Minibinder substitutions against a peptidase M1 C-terminal domain

A tryptophan, set on a helix directly after an arginine, is the most distinctive residue of this site, placing a broad aromatic ring beside a positive charge. The target is the peptidase M1 alanyl aminopeptidase C-terminal domain-containing protein of the Solemya elarraichensis gill symbiont, or possibly one domain of it. All structures and outcomes here are predicted by computation, and none is measured.

Target sequence: MAALSITVQRCWQPLSQRLLKDFEKRWSDMPLVMDKWFGVQASVPTVETVEAVTALMSHPAFTLTNPNRVRALVGSFAMNNPVAFHRADGAGYTLLADLVIELNDKNPQVAARLVRHMSRWRRYDENRSALMKAQLERIAAIPAISRDVSEIVNRSLT

Starting minibinder, 71 residues: NHHADPEARRLVRRLMRLFRRYMRREMAGEPPDPEIVRQMRETAKRATARAEELGDEPPGDVMFLLLFLAV

Predicted structure:
Amino acid sequence: MAALSITVQRCWQPLSQRLLKDFEKRWSDMPLVMDKWFGVQASVPTVETVEAVTALMSHPAFTLTNPNRVRALVGSFAMNNPVAFHRADGAGYTLLADLVIELNDKNPQVAARLVRHMSRWRRYDENRSALMKAQLERIAAIPAISRDVSEIVNRSLT
Amino acid sequence: NHHADPEARRLVRRLMRLFRRYMRREMAGEPPDPEIVRQMRETAKRATARAEELGDEPPGDVMFLLLFLAV
């Protein structure tokens, strides 16, 4: 697994722009395949994946109103990419928290599912724990926080 | 030239057929078939090995599926 992932990672980086174009053209009419396309990119185990996920949220096939697509991109990032999500500067946590805040009034159930990825912050080293806790506190402080998001955030902080 | 190589093209076509079978199961709400997944991994490895023999890089669809199967 690790040796295969390293080999594929090396090939992925030189070909990523061509891969995006070729694959998108072949499969653009199959939404489930496009979900996988977003998910694979979110799962590339490099610290630069934080920036790649941010850029993909501007992709024409991505919309916040499609919960499967949000889960495929951002959910996969948070769940399947500890290298990028737990990047030491906290940028992965910031990306997730910003999206939770954006979705809070638009789709509170999806927002609540996303915030769960920071609920076990106490299990991490001091730096990552502090960064996740700060993002949970930022979410807890937004005006008009939805019940769905509030329940998860308050439980995570207690 | 990997575009002209009959073995490389055959392996890519086989991989795409396997991926379509995988996706048909997912669209039907069924769990992944371990045998289809195994054959996809084997076929992708063979396609990658053939491209390396030819001095080429694997096609973009093969690279995507290797990443997909790894994660």
């Amino acid at each position: 697994m690790a040796a295969l992932s390293i080999t594929v990672q090396r090939c992925w980086q030189p070909l990523s722009q061509r891969l995006l174009k070729d694959f998108e053209k072949r499969w653009s009419d199959m939404p489930l395949v496009m979900d996988k396309w977003f998910g694979v990119q979110a799962s590339v185990p490099t610290v630069e994946t934080v920036e790649a996920v941010t850029a993909l949220m501007s992709h024409p096939a991505f919309t916040l109103t499609n919960p499967n697509r949000v889960r495929a991109l951002v959910g996969s990032f948070a769940m399947n990419n500890p290298v990028a999500f737990h990047r030491a500067d906290g940028a992965g946590y910031t990306l997730l928290a910003d999206l939770v805040i954006e979705l809070n009034d638009k789709n509170p159930q999806v927002a609540a599912r996303l915030v769960r990825h920071m609920s076990r912050w106490r299990r991490y080293d001091e730096n990552r724990s502090a960064l996740m806790k700060a993002q949970l506190e930022r979410i807890a402080a937004i005006p008009a926080i939805s019940r769905d998001v509030s329940e998860i955030v308050n439980r995570s902080l207690t | 030239n990997h575009h002209a190589d009959p073995e490389a093209r055959r392996l890519v076509r086989r991989l795409m057929r396997l991926f379509r079978r995988y996706m048909r199961r997912e669209m039907a709400g069924e769990p992944p078939d371990p045998e289809i997944v195994r054959q996809m991994r084997e076929t992708a490895k063979r396609a990658t090995a053939r491209a390396e023999e030819l001095g080429d890089e694997p096609p973009g669809d093969v690279m995507f599926l290797l990443l997909f199967l790894a994660v």

The tryptophan is target Trp27, and its neighbour is Arg26. The model cannot place the starting design on the target with confidence. Every substitution is in the binder, and each trial is built on and compared with the baseline, the best design so far.

Trial 1. Tyrosine in place of both Pro59, in a loop, and Gly60, in helix 3, is predicted to be damaging. Both substitutions add bulk and change backbone preferences, but neither design docks reliably, so contacts cannot explain the loss.

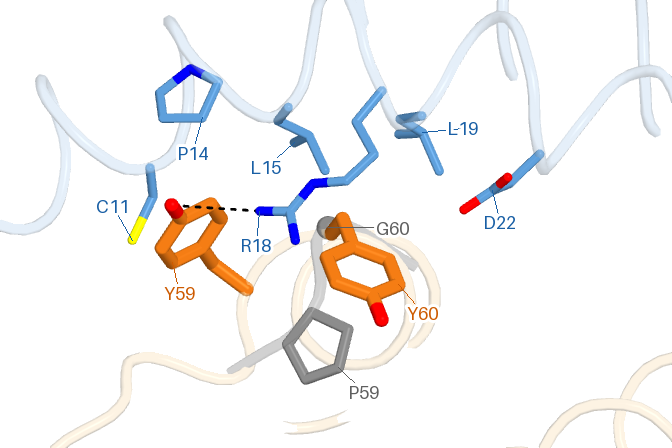
Tyrosines in place of Pro59 and Gly60 near target Leu15, Arg18 and Leu19, with the old binder overlaid on the new pose, old side chains gray, new ones orange and target residues blue. Only one of the repeated predictions is pictured each time, with dashes for its possible hydrogen bonds; the text follows the consensus of the predictions, so the two can differ.

Trial 2. With valine in place of Phe19 in helix 1 and alanine in place of loop residue Glu57, the design is less likely to bind, by the model. It gives up an aromatic ring and a charge, and its placement stays too uncertain to show which matters.

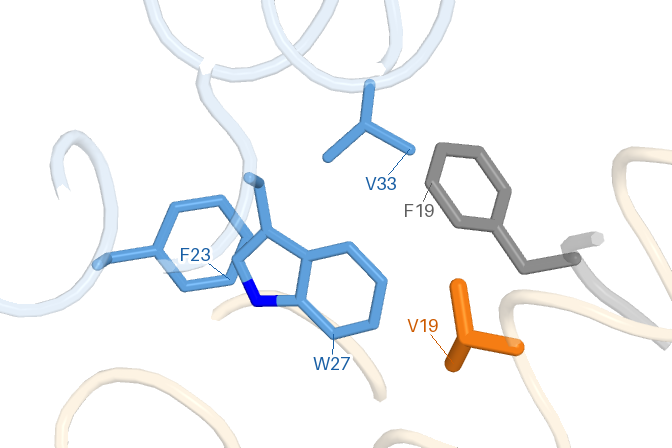
Valine in place of Phe19, with target Phe23, Trp27 and Val33.

Trial 3. Tyrosine in place of Phe64, in helix 3, is predicted to weaken binding. The added hydroxyl could be costly to bury, though without a dependable pose that is only a guess.

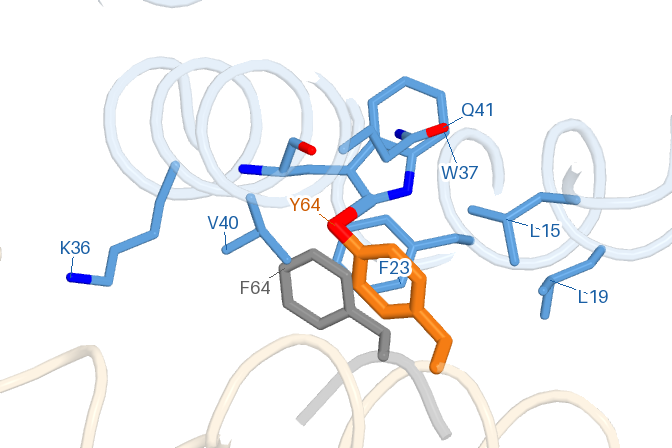
Tyrosine in place of Phe64, with target Phe23, Trp37 and Val40.

Trial 4. Proline in place of loop residue Glu57 and alanine in place of Leu67, in helix 3, are predicted to be tolerated, leaving binding about the same. The binder still has no settled position, and the starting design remains the baseline.

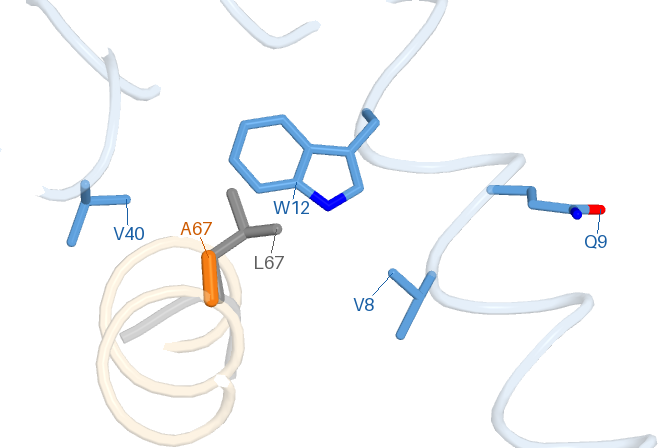
Alanine in place of Leu67, with target Val8, Trp12 and Val40.

Trial 5. Glutamate in place of Arg24, in helix 1, and leucine in place of Val71, at the C-terminus, give a large predicted gain. The binder now docks confidently, with its Glu24 against target Met30 and its Leu71 against target Val40 and Ser43. Leucine's longer reach and the charge reversal may each help, but their effects are not separated. Both enter the baseline.

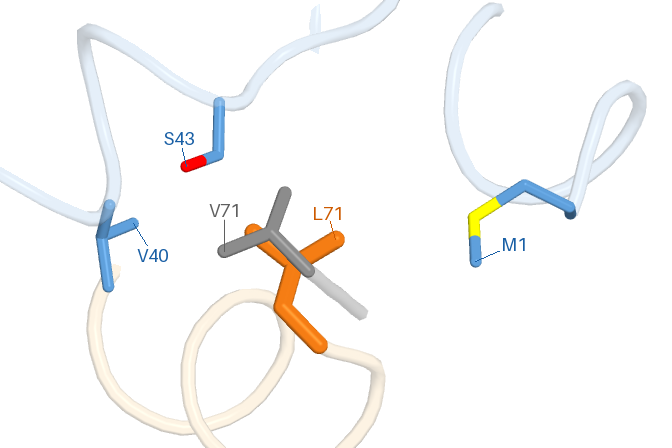
Leucine in place of Val71, with target Val40 and Ser43.

Trial 6. Glutamate in place of Asp61, in helix 3, is predicted to strengthen binding. The aspartate forms a salt bridge with target Arg26, whereas the longer glutamate only grazes target Leu19 and Arg26. Elsewhere, binder Met16 gains contact with target Trp27, and binder Glu57 with target Cys11, so the benefit may come from a small adjustment across the interface. Glu61 is carried forward.

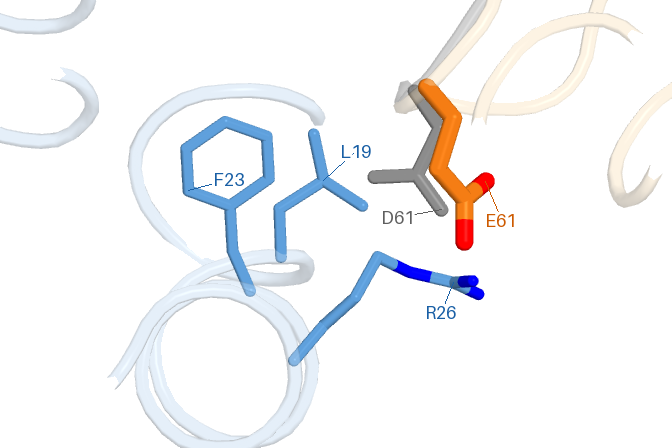
Glutamate in place of Asp61, with target Leu19, Phe23 and Arg26.

Trial 7. Arginine in place of Met16, in helix 1, brings a predicted loss. Methionine lies against target Arg26 and Trp27, while arginine keeps only Arg26 and brings like charges together. Binder Glu57 also leaves target Cys11, although binder Glu26 reaches target Leu32 and binder Glu61 hydrogen-bonds to target Trp27. In this setting, repulsion without packing on the tryptophan plausibly outweighs those additions.

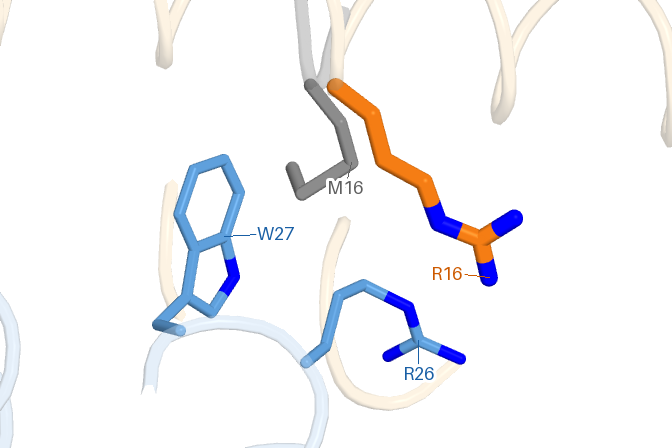
Arginine in place of Met16, with target Arg26 and Trp27.

Trial 8. Tyrosine in place of Met23, in helix 1, and asparagine in place of Leu67, in helix 3, are predicted to be severely damaging. In the baseline, the methionine nestles against target Leu32, Val33 and Lys36, and the leucine against target Val8, Val40 and Val44. The variant cannot be placed reliably. A rigid ring may crowd the first patch, or a polar amide may suit the second poorly.

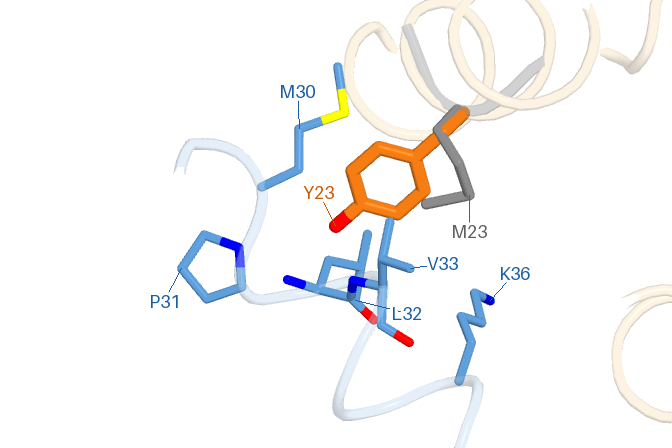
Tyrosine in place of Met23, overlaid on the baseline pose, with target Leu32, Val33 and Lys36.

Trial 9. Leucine in place of Phe64, in helix 3, and glutamine in place of the terminal Leu71 make binding much less likely, by the model. Phenylalanine contacts target Phe23, Lys36, Trp37 and Val40; its replacement trades Lys36 and Val40 for target Trp12, Leu15 and Gln41. Glutamine exchanges packing on target Val40 and Ser43 for a hydrogen bond to Ser43, and binder Phe19 gains target Trp37. Both substituted positions let go of Val40, which may account for the loss.

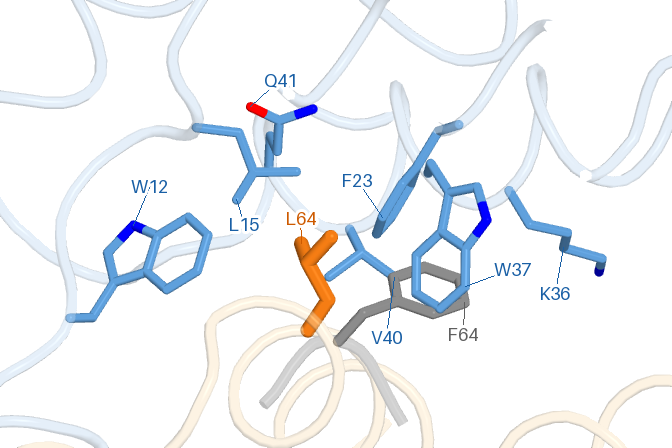
Leucine in place of Phe64, with target Trp12, Phe23, Trp37 and Val40.

Trial 10. Arginine in place of Glu24 and glutamate in place of Met27 in helix 1, serine in place of Thr48 in helix 2, and valine in place of Leu71 produce a large predicted loss. Binder Arg24 only brushes target Met30, though Glu27 preserves its predecessor's contact there. Binder Val71 loses target Val40 and scarcely reaches Ser43, while position 48 has no steady partner in either design. Binder Met16 and Glu57 lose target Trp27 and Cys11 respectively, and binder Glu26 gains target Leu32. Undoing both substitutions of trial 5 is a likely cause.

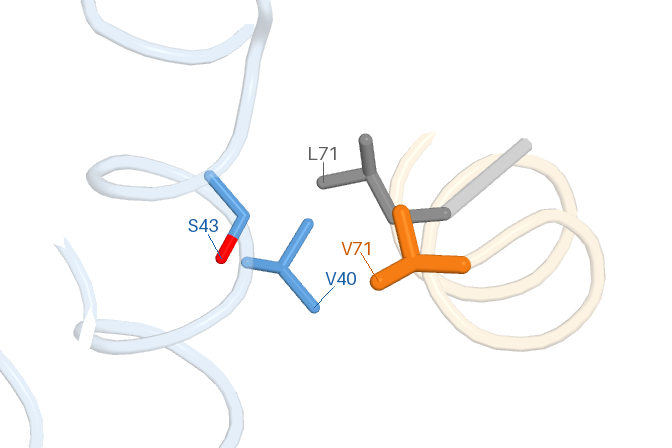
Valine in place of Leu71, with target Val40 and Ser43.

Trial 11. Isoleucine in place of Met16, leucine in place of Glu24, aspartate in place of Glu57 and phenylalanine in place of Leu67 are predicted to weaken binding sharply. The two helix 1 positions keep their partners, but the shorter loop aspartate loses target Cys11. On helix 3, phenylalanine retains target Val40 and Val44 and swaps Val8 for Leu4, Trp12 and Pro45. Binder Arg20 loses its hydrogen bond to the backbone of target Arg26, suggesting that the new packing comes at a price elsewhere.

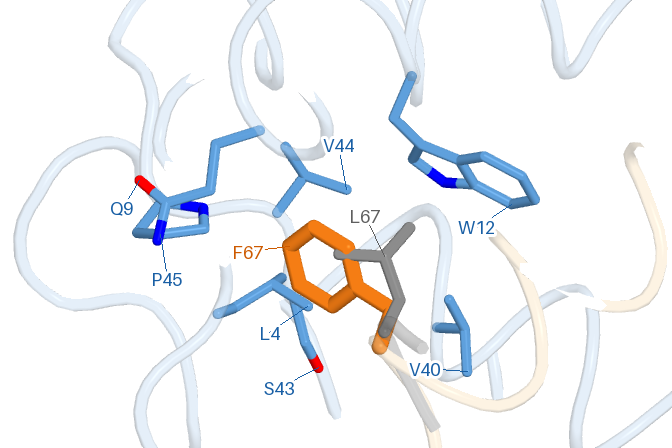
Phenylalanine in place of Leu67, with target Leu4, Trp12, Val40 and Val44.

Trial 12. Arginine in place of Met16 and glutamate in place of Met27 in helix 1, with asparagine in place of Met63 and leucine in place of Phe64 in helix 3, are predicted to be advantageous. The pose shifts. Binder Arg16 packs against both target Arg26 and Trp27 despite the like charge, and position 27 moves from target Met30 to Leu32, hydrogen-bonding to its backbone. Binder Asn63 merely skims target Cys11, where methionine covers Val8, Cys11 and Leu15. Binder Leu64 keeps target Phe23 and Val40, trading Lys36 and Trp37 for Leu19, and binder Leu65 and Phe68 join it on Phe23. Binder Glu26 exchanges a salt bridge with target Lys36 for contact with Leu32, while binder Glu24 and Glu57 release target Met30 and Cys11. Three of these substitutions appear in earlier losses, so their value probably depends on the new pose. All four enter the baseline.

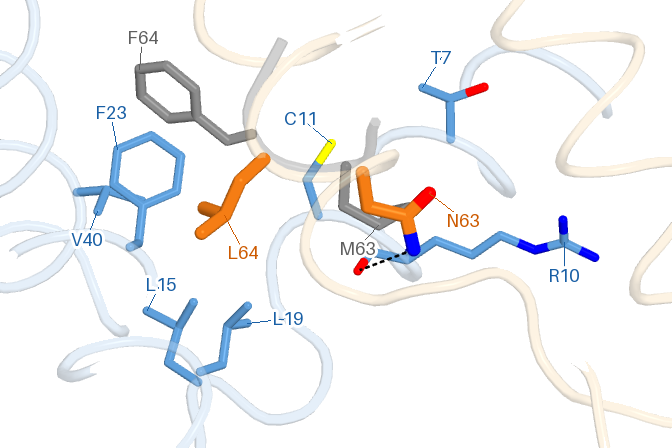
Leucine in place of Phe64 and asparagine in place of Met63, with target Cys11, Leu19, Phe23 and Val40.

Trial 13. With glutamate in place of Arg16 in helix 1 and glutamine in place of Glu61 in helix 3, the model finds binding less likely. Position 16 keeps its packing and turns a repulsion into a salt bridge with target Arg26. Position 61 loses its own bridge to that arginine, keeping target Phe23 and adding Leu19. The bridge from helix 3 may be the more valuable one, though neither change is tested alone.

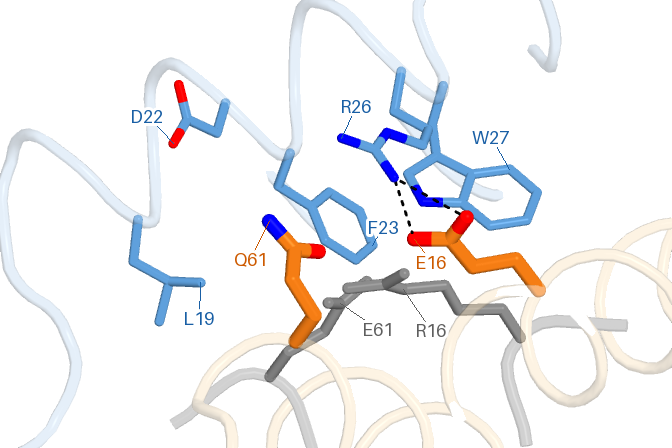
Glutamine in place of Glu61 and glutamate in place of Arg16, with target Phe23, Arg26 and Trp27.

Trial 14. A large predicted loss follows phenylalanine in place of Glu27, in helix 1, and glutamate in place of Phe68, in helix 3. The baseline's Glu27 bonds to the backbone of target Leu32, and its Phe68 rests among target Phe23, Lys36, Trp37 and Val40. The variant has no trustworthy pose. Losing the hydrogen bond or putting a charge into a largely nonpolar patch could each be responsible.

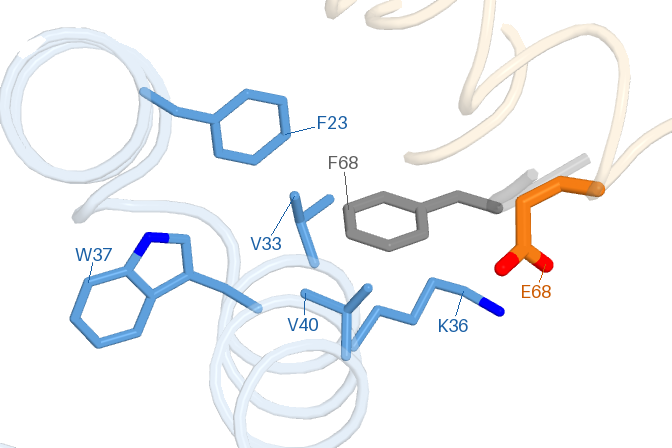
Glutamate in place of Phe68, overlaid on the baseline pose, with target Phe23, Lys36, Trp37 and Val40.

Trial 15. Tyrosine in place of Leu64 and valine in place of Leu67, both in helix 3, are predicted to be highly damaging. Tyrosine keeps target Phe23 and Val40 but meets Leu15 instead of Leu19. Position 67 moves from glancing contact with target Val40 to equally faint contact with Leu4, Thr7 and Val8. Tyrosine's bulk and hydroxyl may fit poorly, consistent with trial 3, and valine is also a weaker helix former.

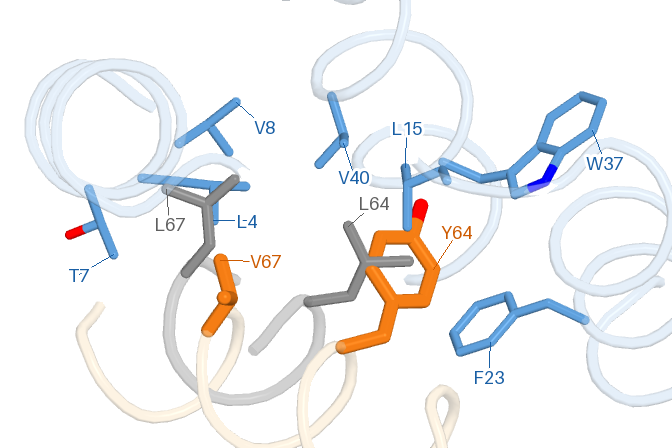
Tyrosine in place of Leu64 and valine in place of Leu67, with target Val8, Leu15, Phe23 and Val40.

Trial 16. Methionine in place of Phe19, phenylalanine in place of Glu27, proline in place of Glu52 and leucine in place of Gly60 leave the design far less likely to bind, by the model. Docking becomes uncertain. In the baseline, helix 1 sets Phe19 against target Trp27 and Val33 and Glu27 against target Leu32, while Gly60 of helix 3 just reaches target Leu19. Binder Glu52 has no steady partner, but proline could disrupt helix 2. Phenylalanine at position 27 recurs from trial 14, making it a suspect without isolating it.

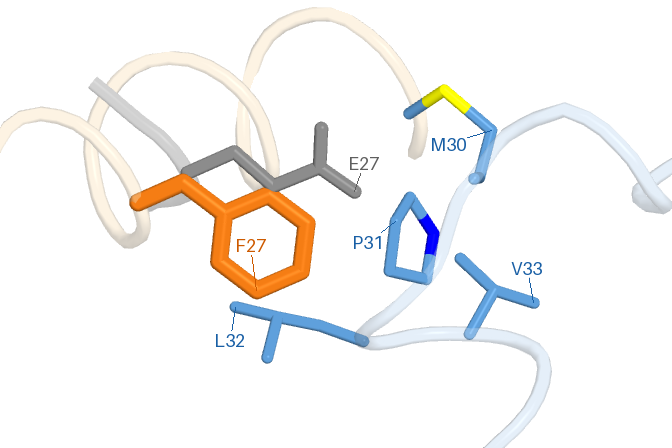
Phenylalanine in place of Glu27, overlaid on the baseline pose, with target Met30, Pro31 and Leu32.

Trial 17. Asparagine in place of Arg20, in helix 1, is predicted to weaken binding greatly. The arginine lies along target Trp27 and Met30, hydrogen-bonds to the backbone of target Arg26 and forms a salt bridge with target Asp29. With asparagine, the model no longer settles on a pose. A short, neutral amide probably lacks both the reach and the charge for this role.

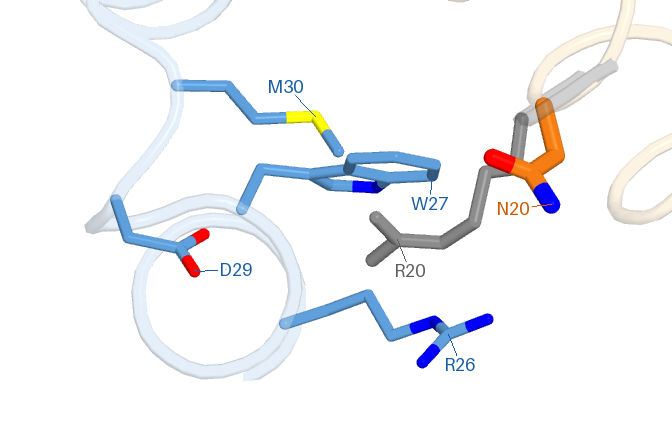
Asparagine in place of Arg20, with target Arg26, Trp27, Asp29 and Met30.

Trial 18. Isoleucine in place of Leu65, in helix 3, and glutamine in place of the terminal Leu71 yield a predicted gain. Binder Leu65 contacts target Phe23 and Trp27, whereas isoleucine only grazes Phe23. Binder Leu71 has no steady partner in this pose, but glutamine hydrogen-bonds to target Lys36, rather than to Ser43 as in trial 9. That bond may outweigh the lost packing, although the credit cannot be divided. Both substitutions are carried forward.

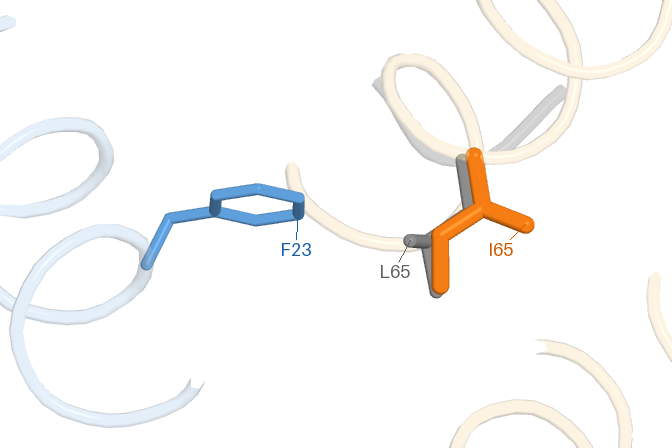
Isoleucine in place of Leu65 beside target Phe23, with the old binder overlaid on the new pose.

Trial 19. Glutamine in place of Arg20 and aspartate in place of Glu26, both in helix 1, are predicted to be strongly damaging. Glutamine still touches target Trp27 but loses the Met30 packing, the Asp29 salt bridge and the bond to the Arg26 backbone. Aspartate retains the contact with target Leu32. Read alongside trial 17, this points to the missing arginine as the probable cause.

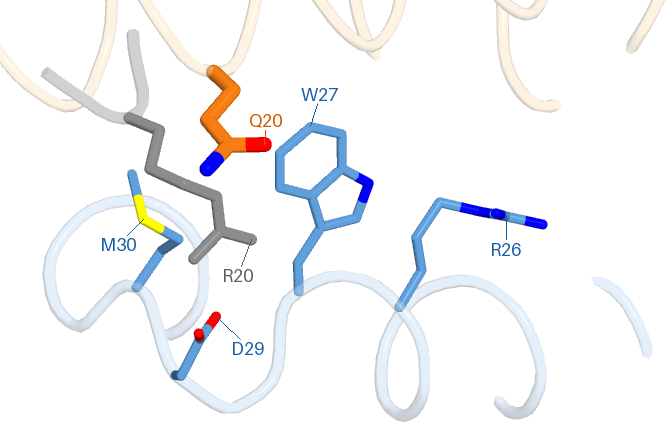
Glutamine in place of Arg20, with target Arg26, Trp27, Asp29 and Met30.

The best design overall comes from trial 18. It has a confidently modelled interface and is predicted to be far more likely to bind than the start, from which it differs by Arg16, Glu24, Glu27, Glu61, Asn63, Leu64, Ile65 and Gln71.

Final sequence: NHHADPEARRLVRRLRRLFRRYMEREEAGEPPDPEIVRQMRETAKRATARAEELGDEPPGEVNLILLFLAQ

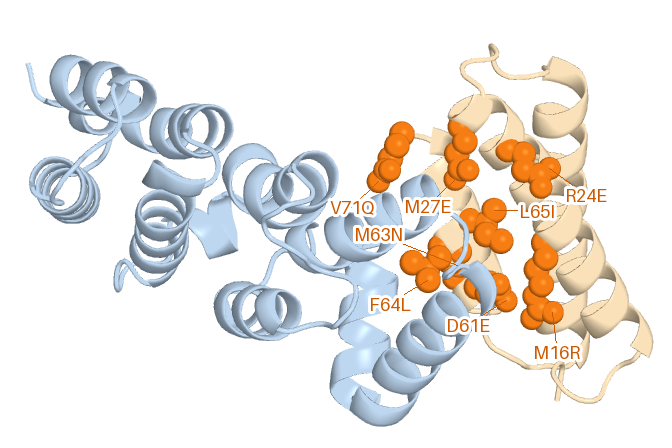
The whole final complex, with the target pale blue, the binder pale orange and side chains that differ from the start as orange spheres.

The predictions favor a binder that covers the target's aromatic and aliphatic surface with two helices and adds polar bonds around it. On helix 1, the clearest preference is arginine at position 20, long enough to lie on target Trp27 and Met30 while bonding to Asp29 and the Arg26 backbone. Nearby, an aromatic ring at binder position 19 meets target Trp27 and Val33, a flexible methionine at 23 fits target Leu32, Val33 and Lys36, and glutamate at 27 bonds to the target's Leu32 backbone.

On helix 3, the favored arrangement has glutamate at 61 pairing with target Arg26 and Trp27, and leucine at 64 and phenylalanine at 68 covering target Phe23 and Val40. A terminal glutamine reaches target Lys36. Most of these preferences rest on combined substitutions, and binder Arg16, Glu27, Leu64 and Gln71 feature in gains only in the shifted pose. The predictions argue against short or neutral side chains at binder position 20 and, less directly, against aromatic rings at 23 or 27, tyrosine at 64, a charge at 68 and removing the acid at 61.